Q: How can a small helical binder cover a surface that mixes oily side chains with charged ones, which are costly to strip of water? The target is a DUF7708 domain-containing protein from Pleosporaceae, possibly just one domain of it.

Target: MAAPSAQATLTLQDAFERFASTVTPEDKQIFHNTQLKDVREEAMRIERQLRARRMQRNMARLDPFLRGMEHYSKVVEVLCNGTPYLAWIWAPVKLMLTIAVDSISAFEKLIEAYGKIADMLPRLDRLNHALADDHNFQNVLALVYSDIVEFHRRAYKFVRRKSWTIFFGSMWAGFESRFNGILKNLAYHGGLVDKEAAAAEISEAVRRSKADDEKWE

Starting minibinder: MPKFKSLSELFEYFQDKRQAERQRFYEADDAADDGGGDDAEDAADAAYFGAAAQWLEEFLESLARFLA

This is the structural model for those sequences.
């Protein structure tokens, strides 16, 4: 196991601590022990509820995001020296799904946002696979993941304003407009990251081939 | 866009830049909580994620150019 970068650990811990300071004590109790399985169960409940309301939604669209976040949760576990933060990954997702179900427009935009984030996660995961032991890369990767945590912190504050009409109306529309621009840029650069990961794999294969040749001396 | 002699130099540049950006946004976020309303909070959120997107775009572009 590669030793994690201390700086990457601090970056993620700072993001989680800022999130934790935002969450009310009551909500922290509700989110206790929230795991990926709880998010999947909530998605299935929502799908049945929406089908009964003739608002059918294919919740399998969440699967790429949930798989990417599951890998992310494993990185967080290593970098943050334990599991206390796992519920903080999954509880915000569960809460957002539960609350958005009453607005088709907000729900579709939330699913779209998760889909766009999901497009990026495998690309970052492949770079991490190639560069996992590079502490400087770990620092940059932690900054990308800390922005995902910050997205949930700001989304939580939005939800907790208790102005659901405003949230699903003009405020969510404004939030979506800004976030949609970010997602479009991330989708464009995902292709560049894939090319970079392939190049790194080729360089590693060449290095191993040279090492094998040198062993014959 | 700066030129980099190594991957370490590239990663350190973007890590330092993003940390400075994050610190400024956290300070602005605290000020908005003290005196801002919903409009100020929306503006801060938009600025935060706009800066994050720009930073990531620059990072990926620089990495692609370095590896090319």
């Amino acid at each position: 196991m590669a030793a994690p970068s201390a700086q990457a650990t601090l970056t993620l811990q700072d993001a989680f601590e800022r999130f934790a300071s935002t969450v009310t004590p009551e909500d922290k109790q509700i989110f206790h022990n929230t795991q990926l399985k709880d998010v999947r169960e909530e998605a299935m409940r929502i799908e049945r509820q929406l089908r009964a309301r003739r608002m059918q939604r294919n919740m399998a669209r969440l699967d790429p995001f949930l798989r990417g976040m599951e890998h992310y949760s494993k990185v967080v576990e290593v970098l943050c020296n334990g599991t206390p933060y796992l519920a903080w990954i999954w509880a915000p997702v569960k809460l957002m799904l539960t609350i958005a179900v009453d607005s088709i427009s907000a729900f579709e935009k939330l699913i779209e946002a998760y889909g766009k984030i999901a497009d990026m996660l495998p690309r970052l995961d492949r770079l991490n696979h190639a560069l996992a032991d590079d502490h400087n890369f770990q620092n940059v990767l932690a900054l990308v993941y800390s922005d995902i945590v910050e997205f949930h912190r700001r989304a939580y504050k939005f939800v907790r304003r208790k102005s659901w009409t405003i949230f699903f109306g003009s405020m969510w529309a404004g939030f979506e407009s800004r976030f949609n621009g970010i997602l479009k840029n991330l989708a464009y650069h995902g292709g560049l990251v894939d090319k970079e990961a392939a190049a790194a794999e080729i360089s590693e294969a060449v290095r191993r081939s040279k090492a094998d040749d040198e062993k014959w001396e | 866009m700066p030129k980099f002699k190594s991957l370490s130099e590239l990663f350190e540049y973007f890590q330092d830049k993003r940390q400075a950006e994050r610190q400024r946004f956290y300070e602005a976020d605290d000020a908005a909580d003290d005196g801002g309303g919903d409009d100020a909070e929306d503006a801060a959120d938009a600025a935060y994620f706009g800066a994050a997107a720009q930073w990531l775009e620059e990072f990926l572009e620089s990495l692609a150019r370095f590896l090319a």

A: It has to replace that water with suitable partners. All structures and effects here are computed, not measured.

Q: Binder Asp45 forms a salt bridge with target Arg154, and Ala53 touches target Ile182. What does p.Asp45Thr + p.Ala53Phe do to binding?

A: Predicted binding strength increases greatly, making this the best design so far. Thr45 hydrogen-bonds to target Arg154 and touches Phe158, Phe167 and Met171, while Phe53 meets target Phe175, Phe179 and Ile182. Burying more nonpolar surface probably helps, though neither mutation is isolated.

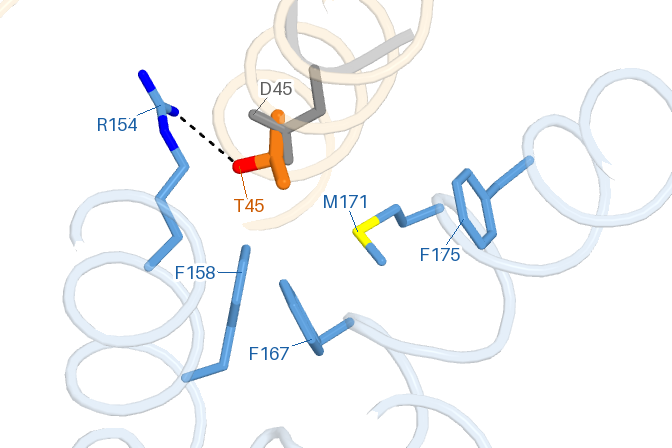
p.Asp45Thr near target Arg154, Phe158 and Met171, with the old side chain gray, the new one orange and target residues blue. The close-ups each come from a single predicted structure, whose polar contacts are dashed; the discussion ignores those that don't recur across predictions.

Q: In that design, Phe49 rests against target Glu150, Phe151 and Arg154, Glu57 hydrogen-bonds to target Asn185, and Arg65 has no lasting partner. Would you expect p.Phe49Tyr + p.Glu57Asp + p.Arg65Asn to help?

A: No, it should hinder engagement severely, so it is dropped. No reliable arrangement of the complex emerges, leaving no contacts to explain why.

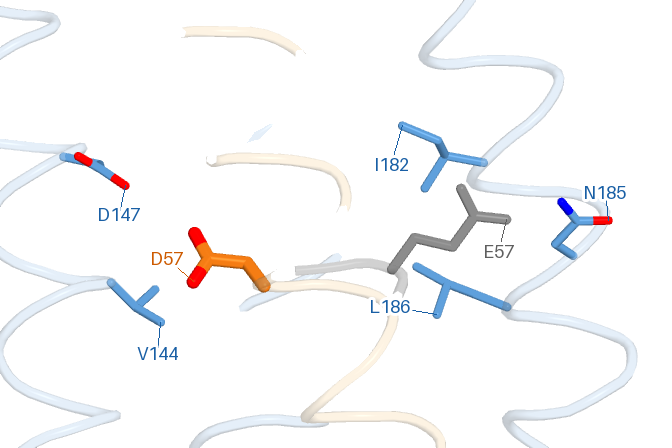
p.Glu57Asp, overlaid on the earlier pose, near target Ile182, Asn185 and Leu186.

Q: Is p.Ser6Asp + p.Phe49Tyr predicted to bind more strongly? It alters the same phenylalanine and a loop serine that grazes target Ser209.

A: No, it appears to bind far more weakly and is discarded. Asp6 approaches the like charge of target Asp213, and Tyr49 hydrogen-bonds to the target backbone at Glu150 and Phe151. Repulsion, the cost of burying a hydroxyl, or both could be responsible.

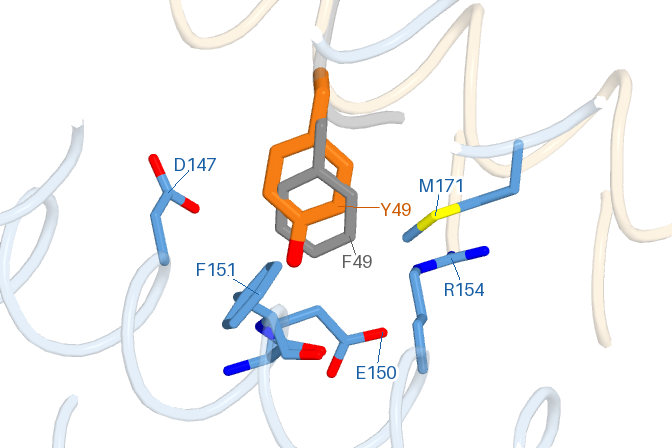
p.Phe49Tyr beside target Glu150, Phe151 and Arg154.

Q: Binder Tyr48 hydrogen-bonds to target Asp147 and lies against Glu150; Gln54 skims target Ile182. Is p.Tyr48Asn + p.Gln54Asn favourable or unfavourable?

A: Strongly unfavourable in the prediction, so it is not kept. Asn54 touches target Arg178, but Asn48 loses target Asp147 and scarcely reaches Glu150. A short amide probably cannot replace tyrosine's reach and surface.

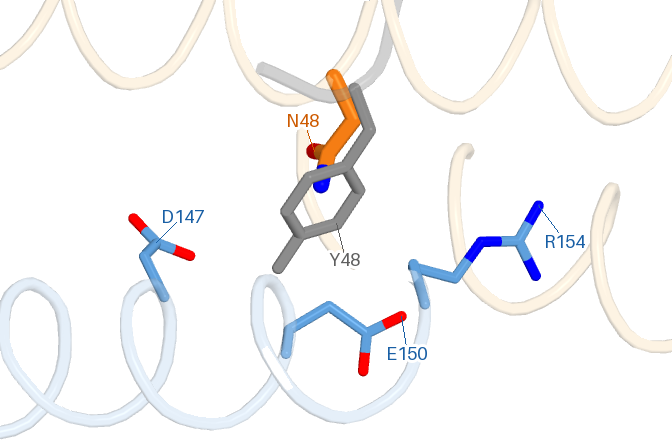
p.Tyr48Asn with target Asp147, Glu150 and Arg154.

Q: Binder Glu41 pairs with target Lys157, and Glu57 contacts target Ile182 and Asn185. What is the impact of p.Glu41Asp + p.Glu57Asn?

A: Predicted binding is essentially unaffected, so both glutamates stay. Asp41 pairs with target Arg161 instead, and Asn57 hydrogen-bonds to target His189 and the Leu186 backbone. The polar contacts seem to be traded evenly.

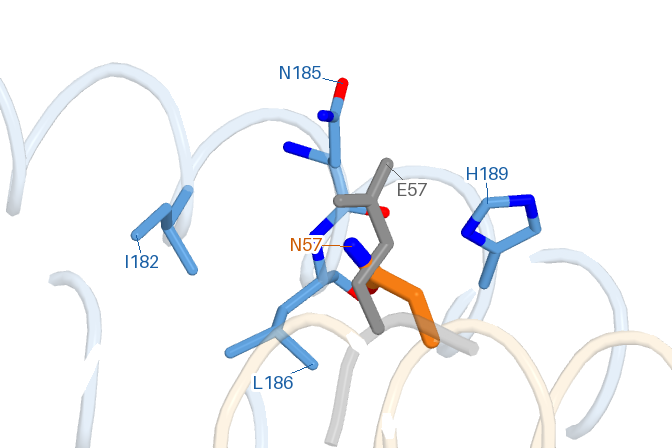
p.Glu57Asn among target Asn185, Leu186 and His189.

Q: Binder Arg18 forms a salt bridge with target Asp147, while Phe53 sits against target Phe175, Phe179 and Ile182. Should p.Arg18Asn + p.Phe53Val help?

A: No, it should hinder engagement, and it is set aside. Asn18 retains only target Leu143, and Val53 touches target Phe175 and Arg178. Binder Arg22 takes over the salt bridge, apparently without making up for the two smaller side chains.

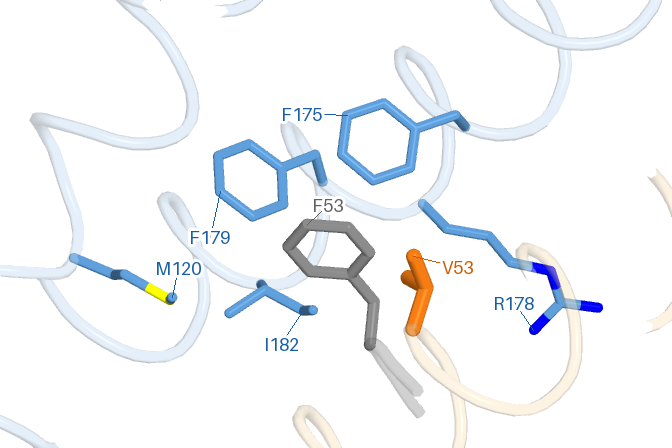
p.Phe53Val near target Phe175, Arg178, Phe179 and Ile182.

Q: Binder Gln15 hydrogen-bonds to target Asn139; Asp29 and Asp42 pair with target Arg153 and Arg161, respectively. Is p.Gln15Phe + p.Asp29Glu + p.Asp42Leu predicted to bind more strongly?

A: Yes, it appears to, and it becomes the best design so far. Phe15 lies against target Gln7, Asn139 and Leu143. Glu29 reaches target Arg153, Arg154 and Lys157, despite nearby Glu150, and Leu42 meets target Phe158, Ser170 and Met171. Wider charge pairing and added nonpolar contact may both contribute.

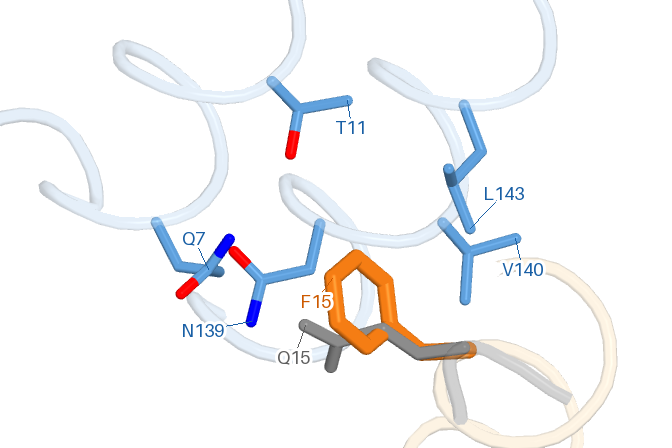
p.Gln15Phe beside target Gln7, Asn139 and Leu143.

Q: From there, is p.Phe15Gln + p.Thr45Asp + p.Glu57Leu favourable? Besides Phe15, it replaces Thr45, which touches target Arg154 and Met171, and Glu57, now hydrogen-bonded to target His189.

A: It looks neutral in the prediction and is not adopted. Gln15 hydrogen-bonds to target Gln7 and Asn139, Asp45 pairs with target Arg154, and Leu57 nestles among target Met120, Phe179, Ile182, Leu183 and Leu186. Either the reversions cost little or the leucine offsets them.

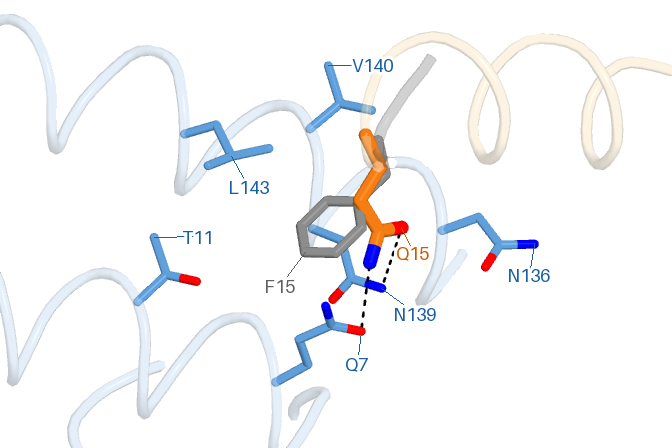
p.Phe15Gln with target Gln7, Asn139 and Leu143.

Q: Binder Arg22 leans on target Leu143, and Ala44 just reaches target Arg154. How does p.Arg22Ala + p.Ala44Glu affect binding?

A: Computed binding strength hardly changes, so the best design so far stands. Ala22 loses contact, while Glu44 gains a salt bridge to target Arg154 and binder Glu41 loses one to target Lys157. These changes may be small or may cancel.

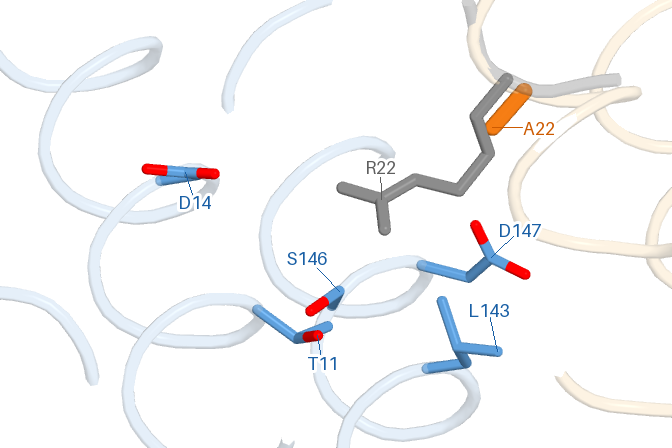
p.Arg22Ala near target Leu143, Ser146 and Asp147.

Q: Binder Phe11 sits among target Leu131, Asp134, Asn136, Phe137 and Val140. Phe15 touches target Gln7, Asn139 and Leu143, and Gln54 touches target Ile182. Would p.Phe11Ala + p.Phe15Leu + p.Gln54Met help?

A: No, it is expected to hinder engagement and is dropped. Ala11 keeps only target Asn136, Leu15 loses target Gln7, and Met54 makes only glancing contact. Vacating the patch around binder position 11 is the likeliest cost.

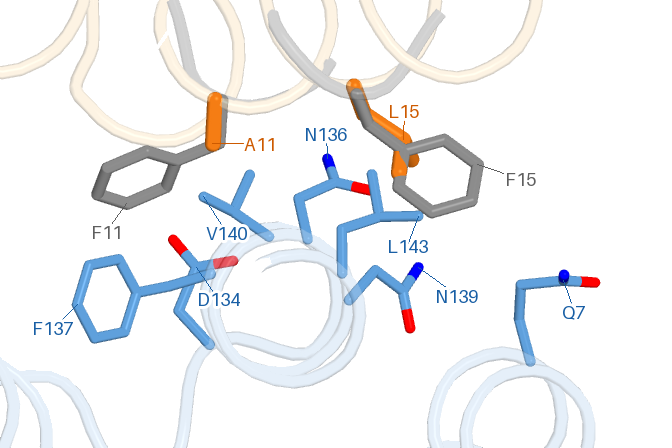
p.Phe11Ala + p.Phe15Leu with target Asn136, Phe137, Asn139 and Val140.

Q: Is p.Phe15Asn + p.Asp38Ile predicted to bind more strongly? It replaces the ring over target Leu143 and an aspartate that brushes target Phe158 and Arg161.

A: No, it appears comparable and is not carried forward. Asn15 hydrogen-bonds to target Gln7 and keeps Asn139 and Leu143, while Ile38 touches target Phe158 and Ser163. Binder position 15 seems not to need a ring.

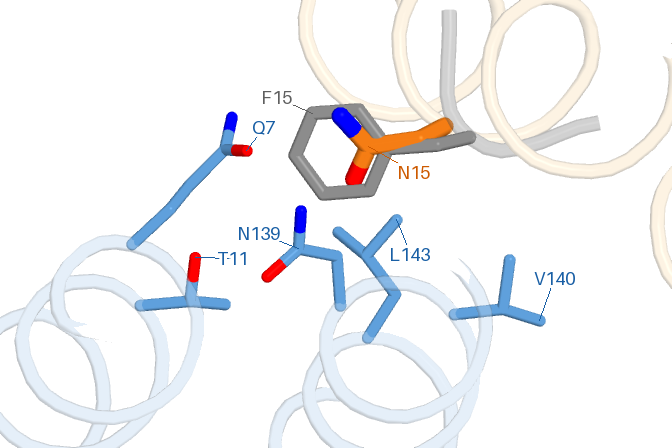
p.Phe15Asn near target Gln7, Asn139 and Leu143.

Q: Is p.Phe11Ile + p.Leu60Lys + p.Leu67Glu favourable or unfavourable? Phe11 covers the patch around target Phe137, Leu60 meets target Leu186, His189 and Val193, and Leu67 grazes target Glu196 and Ala197.

A: It is predicted to be very unfavourable and is discarded. The binder shifts, Ile11 touches only target Asn136, and neither Lys60 nor Glu67 finds a stable partner. Losing two hydrophobic anchors together plausibly explains it.

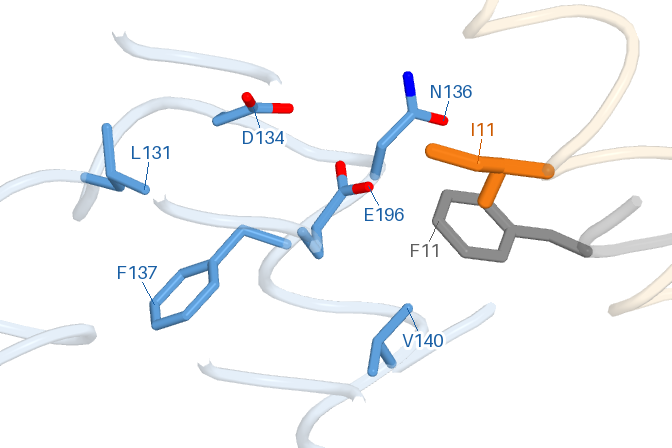
p.Phe11Ile among target Leu131, Asn136, Phe137 and Val140.

Q: Binder Glu12 touches target Asn136, Phe49 lies against target Phe151, and Ala52 hardly reaches target Asp147. What is the impact of p.Glu12Ser + p.Phe49Tyr + p.Ala52Tyr?

A: Modelled binding strength decreases sharply, so none is kept. Ser12 nearly loses contact, Tyr52 rests on target Asp147, and Tyr49 hydrogen-bonds to the target backbone at Asp147 and Phe151. Three steps with Tyr49 have now fared badly, suggesting that its hydroxyl fits poorly, although it never appears alone.

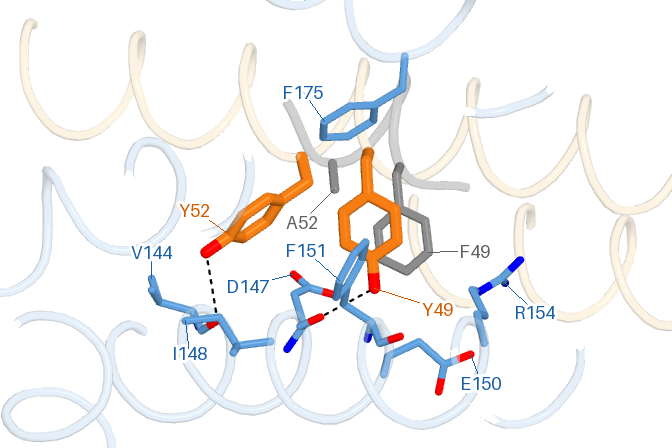
p.Phe49Tyr + p.Ala52Tyr beside target Asp147, Phe151 and Phe175.

Q: Would p.Phe15His + p.Ala68Leu help? Phe15 lies over target Gln7, Asn139 and Leu143, and the terminal Ala68 skims target Glu196.

A: No, predicted engagement seems unaffected, and the design stays unchanged. His15 keeps the same partners, again suggesting a tolerant position. Leu68 reaches target Leu192 without evident benefit.

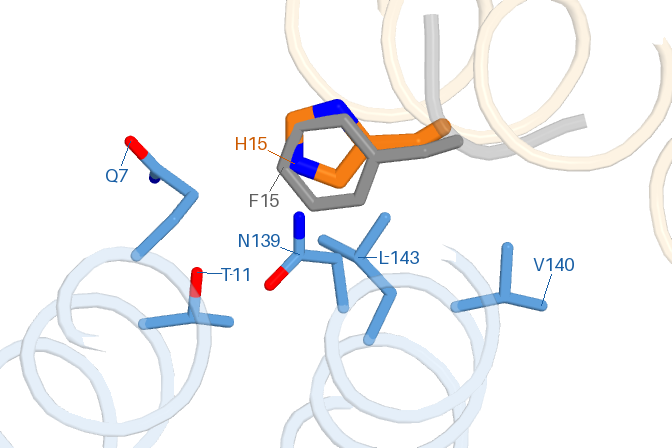
p.Phe15His with target Gln7, Asn139 and Leu143.

Q: Binder Phe11 occupies its usual patch, Phe53 now contacts target Trp172, and Phe59 touches target Val140. Is p.Phe11Leu + p.Phe53Tyr + p.Phe59Ile predicted to bind more strongly?

A: No, it appears to bind far more weakly and is rejected. The binder cannot be placed with confidence, so contacts cannot show which mutation matters.

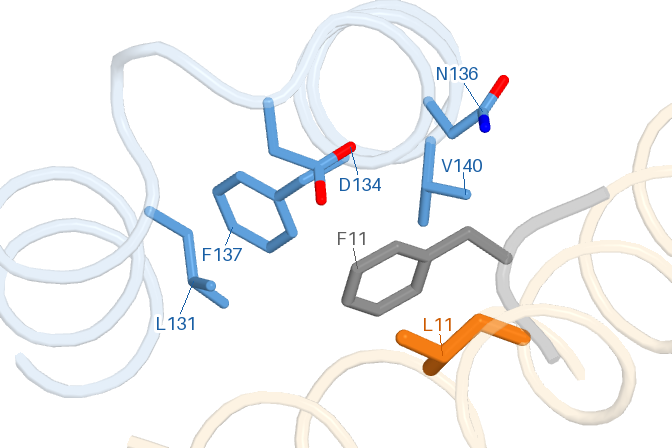
p.Phe11Leu, overlaid on the earlier pose, near target Leu131, Phe137 and Val140.

Q: Binder Tyr26 rests on target Arg18, Tyr48 hydrogen-bonds to target Asp147, and Trp55 covers target Val140 and Val144. Is p.Tyr26Asp + p.Tyr48Gln + p.Trp55Ile favourable?

A: It is computed to be highly unfavourable and is dropped. Asp26 pairs with target Arg18 but nears the negative Glu150, Gln48 hydrogen-bonds to target Arg154 instead, and Ile55 loses contact. The new polar links probably cannot repay the lost aromatic packing.

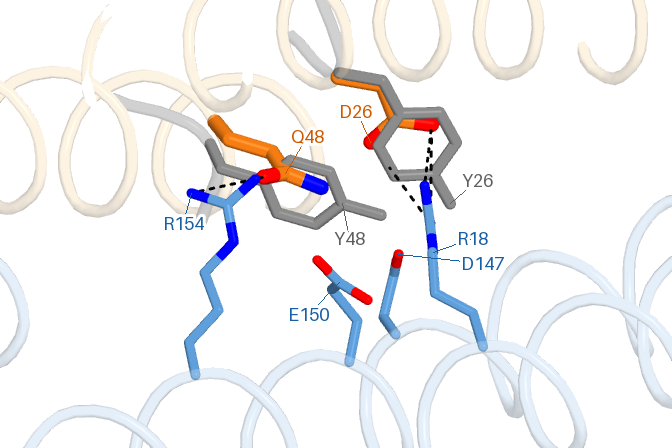
p.Tyr26Asp + p.Tyr48Gln with target Arg18, Asp147, Glu150 and Arg154.

Q: Which design is best overall?

A: The one carrying p.Gln15Phe + p.Asp29Glu + p.Asp42Leu + p.Asp45Thr + p.Ala53Phe, predicted to bind far better than the start.

Its sequence: MPKFKSLSELFEYFFDKRQAERQRFYEAEDAADDGGGDDAELAATAAYFGAAFQWLEEFLESLARFLA

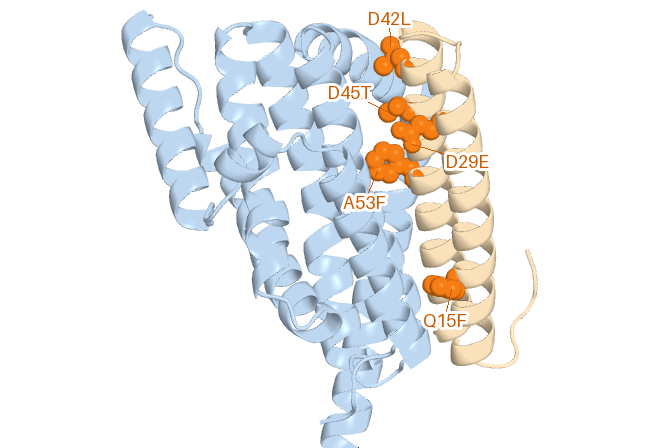
The final complex, target pale blue and binder pale orange, with side chains that differ from the start as orange spheres.

Q: What does this target want from a binder?

A: The predictions favour large hydrophobic side chains along the interface: binder Phe11 by target Phe137, Phe49 by target Phe151, Trp55 over target Val140 and Val144, and Leu60 by target Leu186. They also favour binder Phe53, Leu42 and Thr45 facing the target's aromatic residues and Met171. For the charges, they favour binder Arg18 and Tyr48 at target Asp147, and binder Glu29 toward target Arg153, Arg154 and Lys157.

Binder positions 15, 22 and 38 look tolerant. The predictions argue against shrinking the binder's aromatics at 11, 48, 53 or 55, adding a hydroxyl at 49, or placing a charge at 60. Because every step combines mutations, each single-position preference remains an inference.